Mutating a minibinder against a bacterial DUF1330 domain-containing protein

Target sequence: MSKAYWVVRVSVKDEQGYPEYLAAAGAAFKQFGAKFIVRGGKFDLMEGSARERNVVVEFKDRTTAFACYESPEYRAAKAIRQKYADADLIIIDGAAD

Starting binder: PSAAEDLAQIARLEAVLAEYNQEKREIRARGGSVSSYGSPMMYDEAQIEMVRRRLRQLYRRQQ

Computed backbone of the complex, before any changes:
Amino acid sequence: MSKAYWVVRVSVKDEQGYPEYLAAAGAAFKQFGAKFIVRGGKFDLMEGSARERNVVVEFKDRTTAFACYESPEYRAAKAIRQKYADADLIIIDGAAD
Amino acid sequence: PSAAEDLAQIARLEAVLAEYNQEKREIRARGGSVSSYGSPMMYDEAQIEMVRRRLRQLYRRQQ
């Protein structure tokens, strides 16, 4: 089975409020074994457009990546995030292995 | 926001700092770097700095 990933591009609109999302989301990420392989690292815009933060979260498989997103814990965190940030989030399969 | 709501937020943000510090201790205990590529850490220093700034604001309001 291949791993699966959240690929997330984030613009934080309210730095004072955003920490509440970080607190709420941590429980979900921990519960579902999330591994942050890219976490707001320095990046260079080579073509097109980008948001200010770029995150890649690795999960054991596609089922787990979706279960995290659909969990009550992450749904609550998402509601907070949407007040303080704009985000583009996809769930994508890793390369076959 | 009410004083009770502020206290709850403080507790949640302090837990974030505790988790971050625990992860750092575990990585250092294994002889690794806290900023190593591919680290399982949930928070980076920029996020933790946002948390610290927010906590300072909340602590000031606890007067």
């Amino acid at each position: 089975m291949s791993k699966a990933y959240w690929v997330v591009r984030v613009s934080v609109k309210d730095e004072q409020g955003y920490p509440e999302y970080l607190a709420a989301a941590g429980a979900a990420f921990k519960q579902f074994g999330a591994k942050f392989i890219v976490r707001g690292g320095k990046f260079d815009l080579m073509e097109g457009s980008a948001r200010e933060r770029n995150v890649v979260v690795e999960f054991k498989d596609r089922t787990t990546a979706f279960a995290c997103y659909e969990s009550p814990e992450y749904r609550a965190a998402k509601a907070i995030r949407q007040k303080y940030a704009d985000a583009d989030l996809i769930i994508i399969d890793g390369a076959a292995d | 926001p009410s004083a009770a709501e502020d206290l709850a937020q403080i507790a949640r943000l302090e837990a974030v700092l505790a988790e971050y510090n625990q992860e750092k201790r575990e990585i250092r205990a294994r002889g690794g770097s806290v900023s190593s590529y591919g680290s399982p850490m949930m928070y980076d220093e920029a996020q933790i700095e946002m948390v610290r700034r927010r906590l300072r604001q909340l602590y000031r309001r606890q007067q």

All the structures and binding outcomes here come from computation, and none from measurement.

Round 1. We begin with P to G at binder position 40, a loop site with no lasting target contact, and Q to R at 47, where the glutamine in helix 2 rests against target L22 and R53. The pair is computed to be strongly unfavorable, and the complex cannot be placed reliably. Arginine may repel target R53, and glycine may loosen the loop. The starting design remains our template.

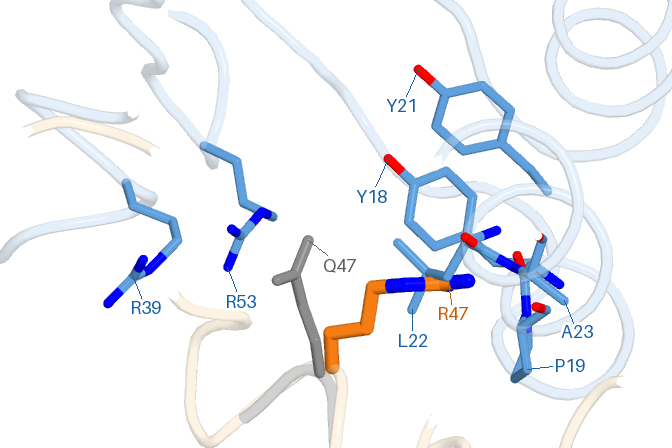
Q to R at 47, overlaid on the template's pose near target L22, R39 and R53, with the old side chain gray, the new one orange and target residues blue. Here and below, any dashes link polar atoms that lie close in one sampled model; the text counts only contacts that most of the models share.

Round 2. Binder L13 and V51, one on each helix, both lean on target P19. We mutate L to F at position 13 and V to E at 51. The computed effect is highly unfavorable, with no dependable binding geometry. A proline ring offers a small nonpolar surface, which may suit neither extra bulk nor a charge.

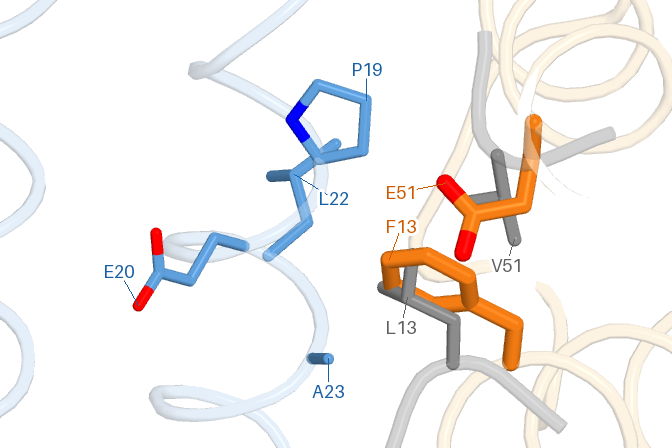
L to F at 13 and V to E at 51, near target P19, E20 and A23.

Round 3. Next come P to E at position 40, still without a regular partner, and Y to V at 43, where the tyrosine covers target L22. This is computed to be neutral, so we keep the template. E40 grazes target A34 and F36, V43 hydrogen-bonds through its backbone to target R39, and binder S39 pairs with the backbone of target F36. Loop gains may offset lost packing, including that of binder V51 on target P19.

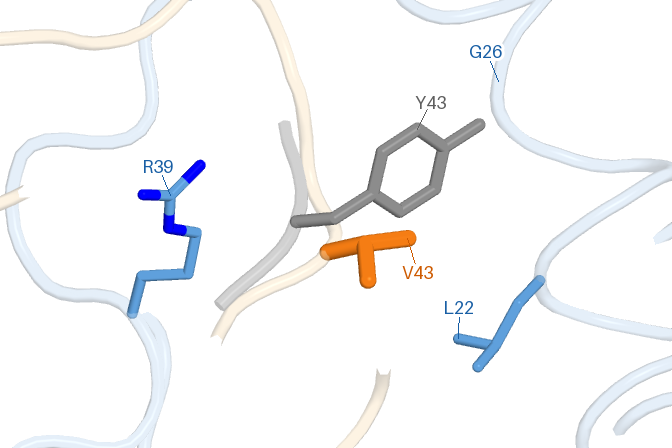
Y to V at 43, with target L22, G26 and R39.

Round 4. We try L to K at position 13, which sits against target P19, and A to R at 46, which just brushes target R53. Together they are computed to be very unfavorable, leaving the binder's placement uncertain. Lysine puts charge at a nonpolar contact and arginine puts like charges close together, so either could be responsible.

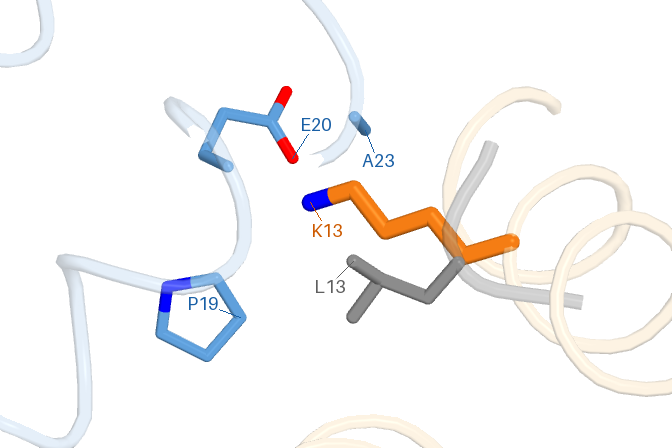
L to K at 13, overlaid on the template's pose near target P19, E20 and A23.

Round 5. The mutations are E to T at position 23, a helix 1 site with no consistent target contact, and M to I at 42, where the loop methionine lies against target G26 and F36. The result is computed to be favorable and becomes the template. T23 still has no partner, while I42 retains F36. Binder V34 gains a backbone hydrogen bond to target R39, and binder Y37 reaches target I37 and E58. The loop may be better seated, though we cannot credit either mutation alone.

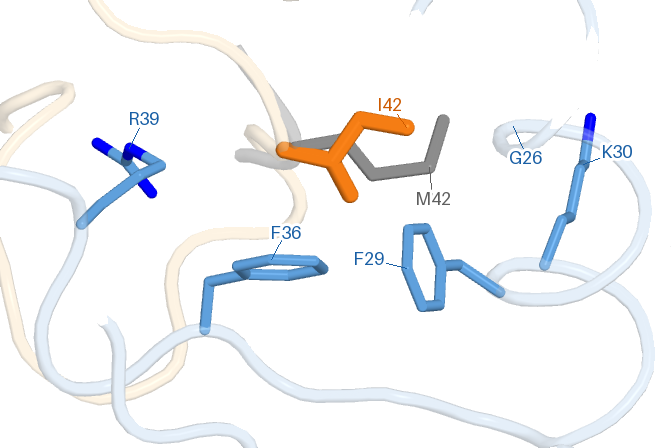
M to I at 42, with target G26, F29, F36 and R39.

Round 6. In helix 1 we change Q to M at position 9, which touches target E20, and L to A at 13, which touches target P19. These are computed to be markedly unfavorable. M9 reaches both target residues and A13 still meets P19, but binder Q57 leaves target Q16. The contacts explain little here; perhaps alanine covers the proline too thinly.

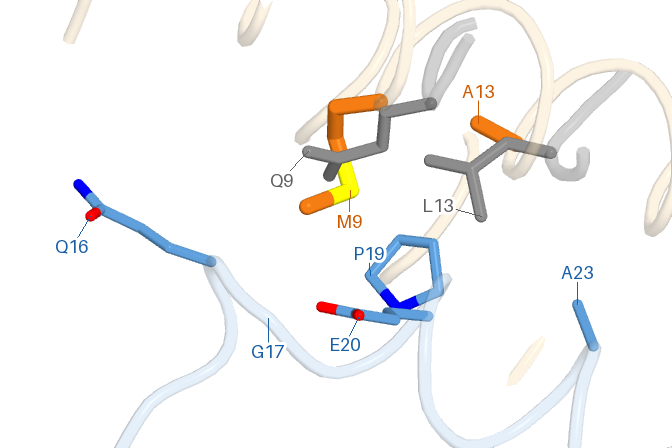
Q to M at 9 and L to A at 13, near target P19 and E20.

Round 7. In helix 2 we make Q to M at position 47 and M to W at 50. The glutamine contacts target L22 and hydrogen-bonds to target R53, and the methionine nestles against target E15 and Y18. The outcome is computed to be strongly unfavorable, and no trustworthy arrangement emerges. Methionine gives up the polar group facing the arginine, and tryptophan may be too large for its site.

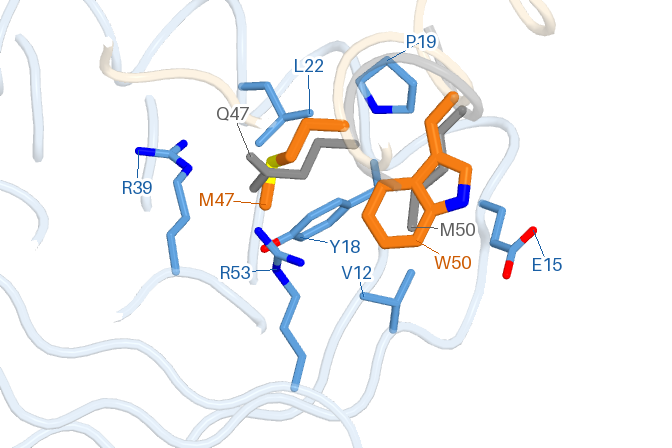
Q to M at 47 and M to W at 50, near target E15, Y18, L22 and R53.

Round 8. Now we take Q to N at position 9, beside target E20, and Y to K at 37, whose tyrosine touches target I37 and hydrogen-bonds to target E58. The pair is computed to be unfavorable. The shorter N9 scarcely reaches E20, and K37 keeps I37 but makes no bond to E58. Either loss could contribute.

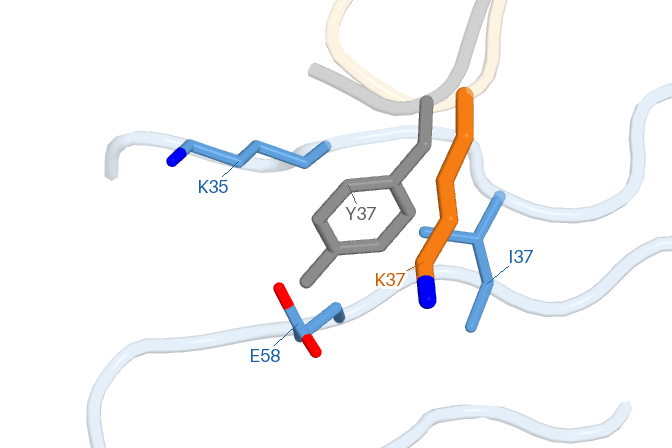
Y to K at 37, with target K35, I37 and E58.

Round 9. We combine G to V at position 38, lightly touching target K35, with Q to E at 47, which meets target L22 and R53. The net effect is computed to be neutral, and neither is kept. E47 forms a salt bridge with target R53, but V38 finds no partner and binder Y37 loses its bond to target E58. A gain and a loss may be cancelling.

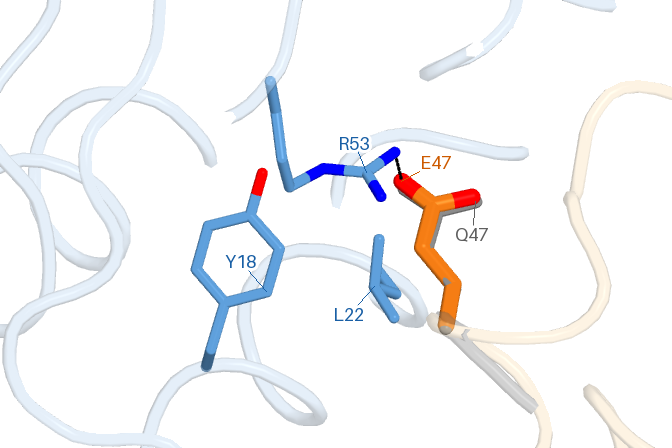
Q to E at 47, with target Y18, L22 and R53.

Round 10. Here we have V to A at position 34, whose backbone bonds to target R39, and R to M at 54, whose arginine lies along target Q16 and hydrogen-bonds to its backbone. This variant is computed to be very unfavorable. A34 preserves its bond, whereas M54 touches Q16 without one. Losing a polar, positively charged side chain at 54 is a plausible cause.

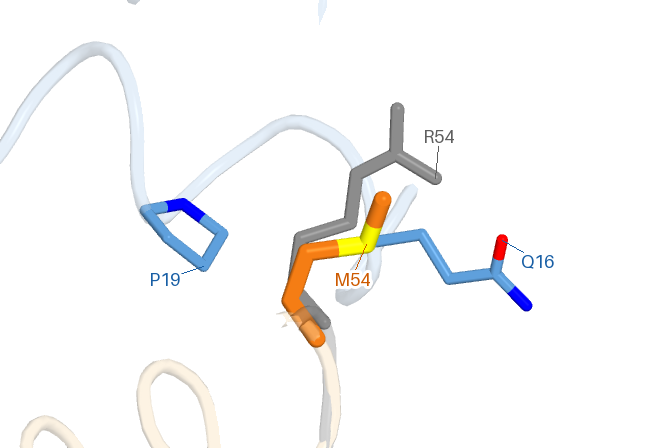
R to M at 54, with target Q16 and P19.

Round 11. In the loop we make I to S at position 42, which rests on target F36, and D to E at 44, which touches target R39 and forms a salt bridge with target R53. The change is computed to be highly unfavorable, with no clear binding mode. Serine removes hydrophobic surface, and glutamate may hold the charge too far out.

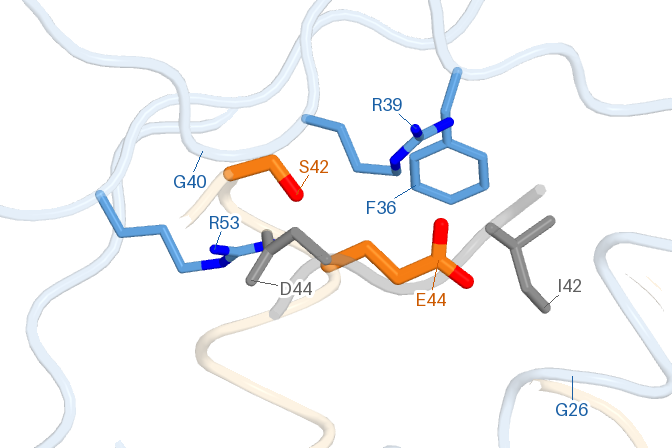
I to S at 42 and D to E at 44, overlaid on the template's pose near target F36, R39 and R53.

Round 12. We pair Y to P at position 43, whose backbone now bonds to target R39, with Q to R at 47, next to target L22 and R53. Their computed effect is strongly unfavorable, and the binder's position is unresolved. Proline restricts the backbone and lacks an amide hydrogen, while arginine again faces a like charge.

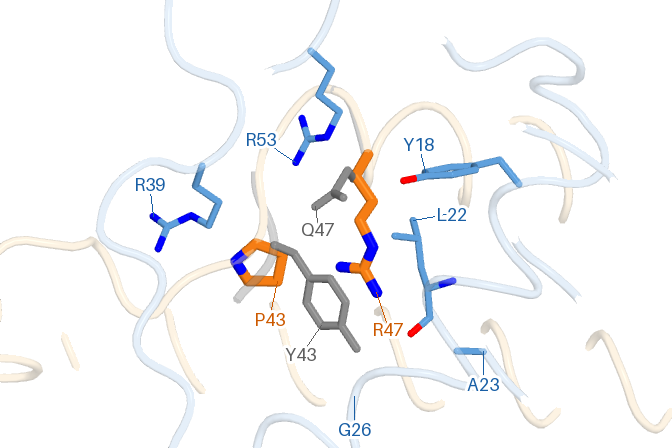
Y to P at 43 and Q to R at 47, overlaid on the template's pose near target L22, R39 and R53.

Round 13. We mutate Y to H at position 37, the partner of target I37 and E58, and Q to V at 47, the partner of target L22 and R53. The combination is computed to be markedly unfavorable. H37 only skims I37, V47 keeps just L22, and binder R54 and Q57 lose interactions with target Q16. Without a polar link at 47, helix 2 may sit less securely.

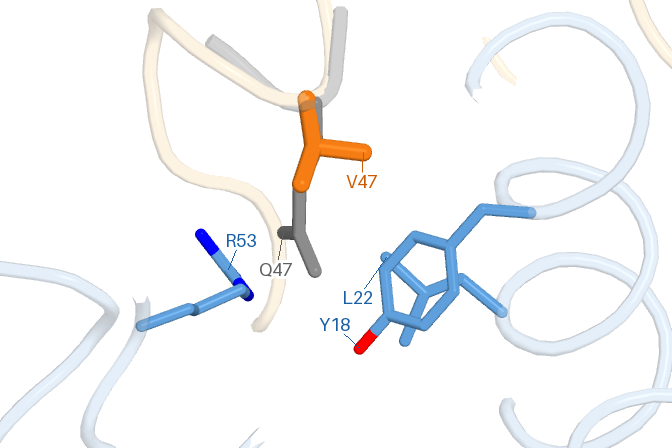
Q to V at 47, with target Y18, L22 and R53.

Round 14. The binder's own R53 forms a salt bridge with target E15, and its R54 bonds to the backbone of target Q16. We make R to E at position 53 and R to K at 54. This is computed to be neutral, and the template stands. E53 has no partner, but K54 contacts target Q16 and P19, and binder Q57 hydrogen-bonds to Q16. The salt bridge seems dispensable, or else compensated.

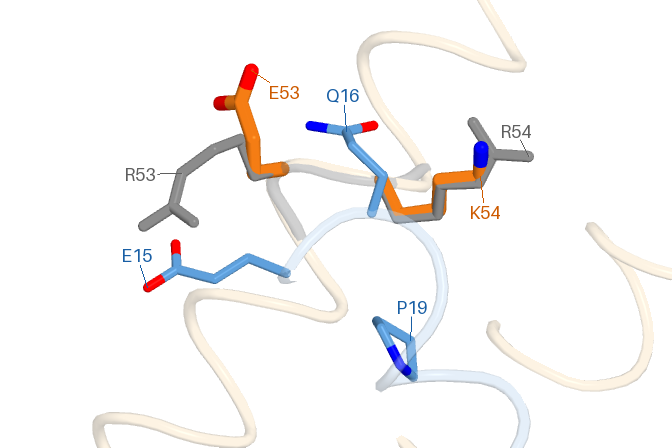
R to E at 53 and R to K at 54, near target E15, Q16 and P19.

Round 15. We try R to W at position 12, which glances off target A23, and Y to N at 43, backbone-bonded to target R39. The pair is computed to be very unfavorable, yielding no convincing complex. Tryptophan may crowd the target helix, or asparagine may reshape the loop; we cannot tell which.

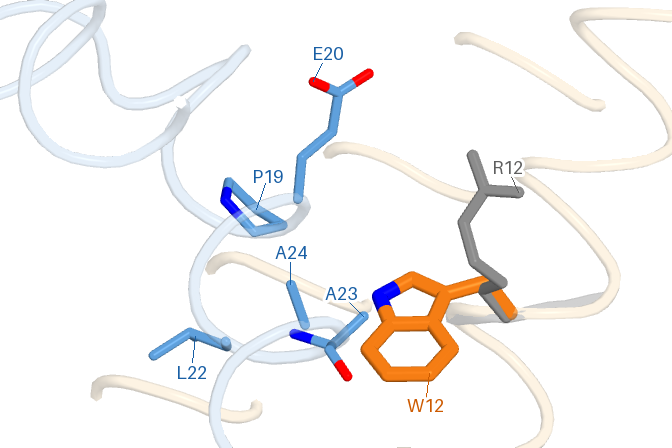
R to W at 12, overlaid on the template's pose near target E20, A23 and A24.

Round 16. Two tyrosines change: Y to Q at position 20, which has no stable target contact, and Y to F at 37, which engages target I37 and E58. This is computed to be favorable, giving us a new template. Q20 stays unengaged and F37 only brushes target K35. Binder V34 and M41 let go of target R39, but binder G38 pairs with the backbone of target F36, and binder P40 settles against target F29 and F36. The benefit may come from this rearranged loop.

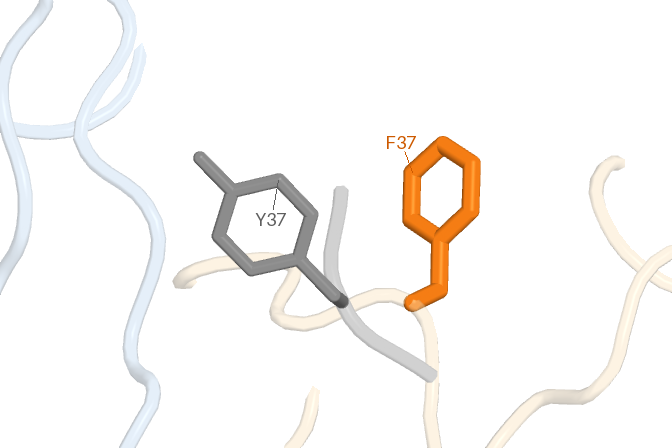
Y to F at 37, with the earlier binder overlaid on the variant's pose and no target residue near enough to draw.

Round 17. We make S to D at position 33, a loop site without a steady partner, and Q to E at 47, which now touches target L22 and R53 and hydrogen-bonds to target R39. The variant is computed to be favorable, and we adopt it. D33 has no partner either, but E47 forms salt bridges with both arginines. That second bridge, absent in round 9, may explain the difference, although the accompanying mutation also differs.

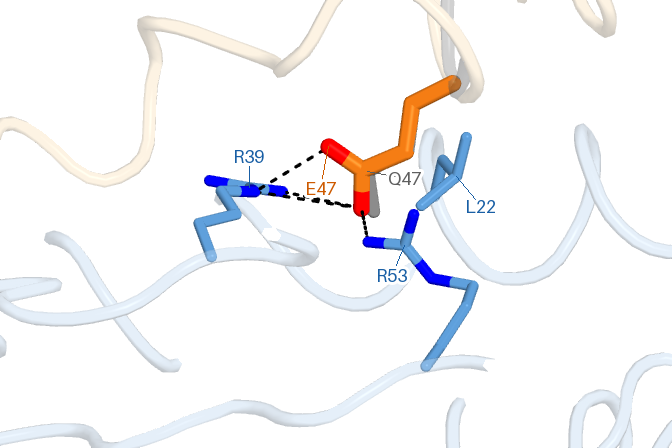
Q to E at 47, with target L22, R39 and R53.

This last template is the best design, carrying the mutations of rounds 5, 16 and 17. Its predicted binding is far better than the starting design's, and its interface is modelled with confidence.

Final binder: PSAAEDLAQIARLEAVLAEQNQTKREIRARGGDVSSFGSPMIYDEAEIEMVRRRLRQLYRRQQ

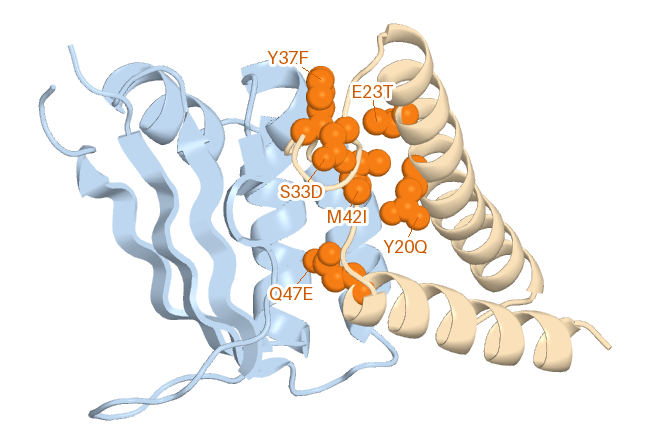
The final complex, with the target pale blue, the binder pale orange and side chains that differ from the start as orange spheres.

So what does this target want? The predictions favor acidic binder residues, D44 and E47, facing target R39 and R53. They favor moderate aliphatic side chains, L13 and V51, around target P19, with M50 against target E15 and Y18. In the loop, they favor G38 pairing with target F36, P40 against the target's aromatic rings, and hydrophobic I42 and Y43, the latter covering target L22. At the edges, binder R12 and E19 pair with target E20 and K30, and arginine or lysine at 54 suits target Q16.

The predictions argue against positive or purely nonpolar side chains at 47, against large aromatics at 12, 13 and 50, and against lysine or alanine at 13. Serine at 42, glutamate at 44, proline or asparagine at 43 and methionine at 54 also appear only in strongly unfavorable variants. Because every mutation comes with a partner, each of these preferences remains an inference.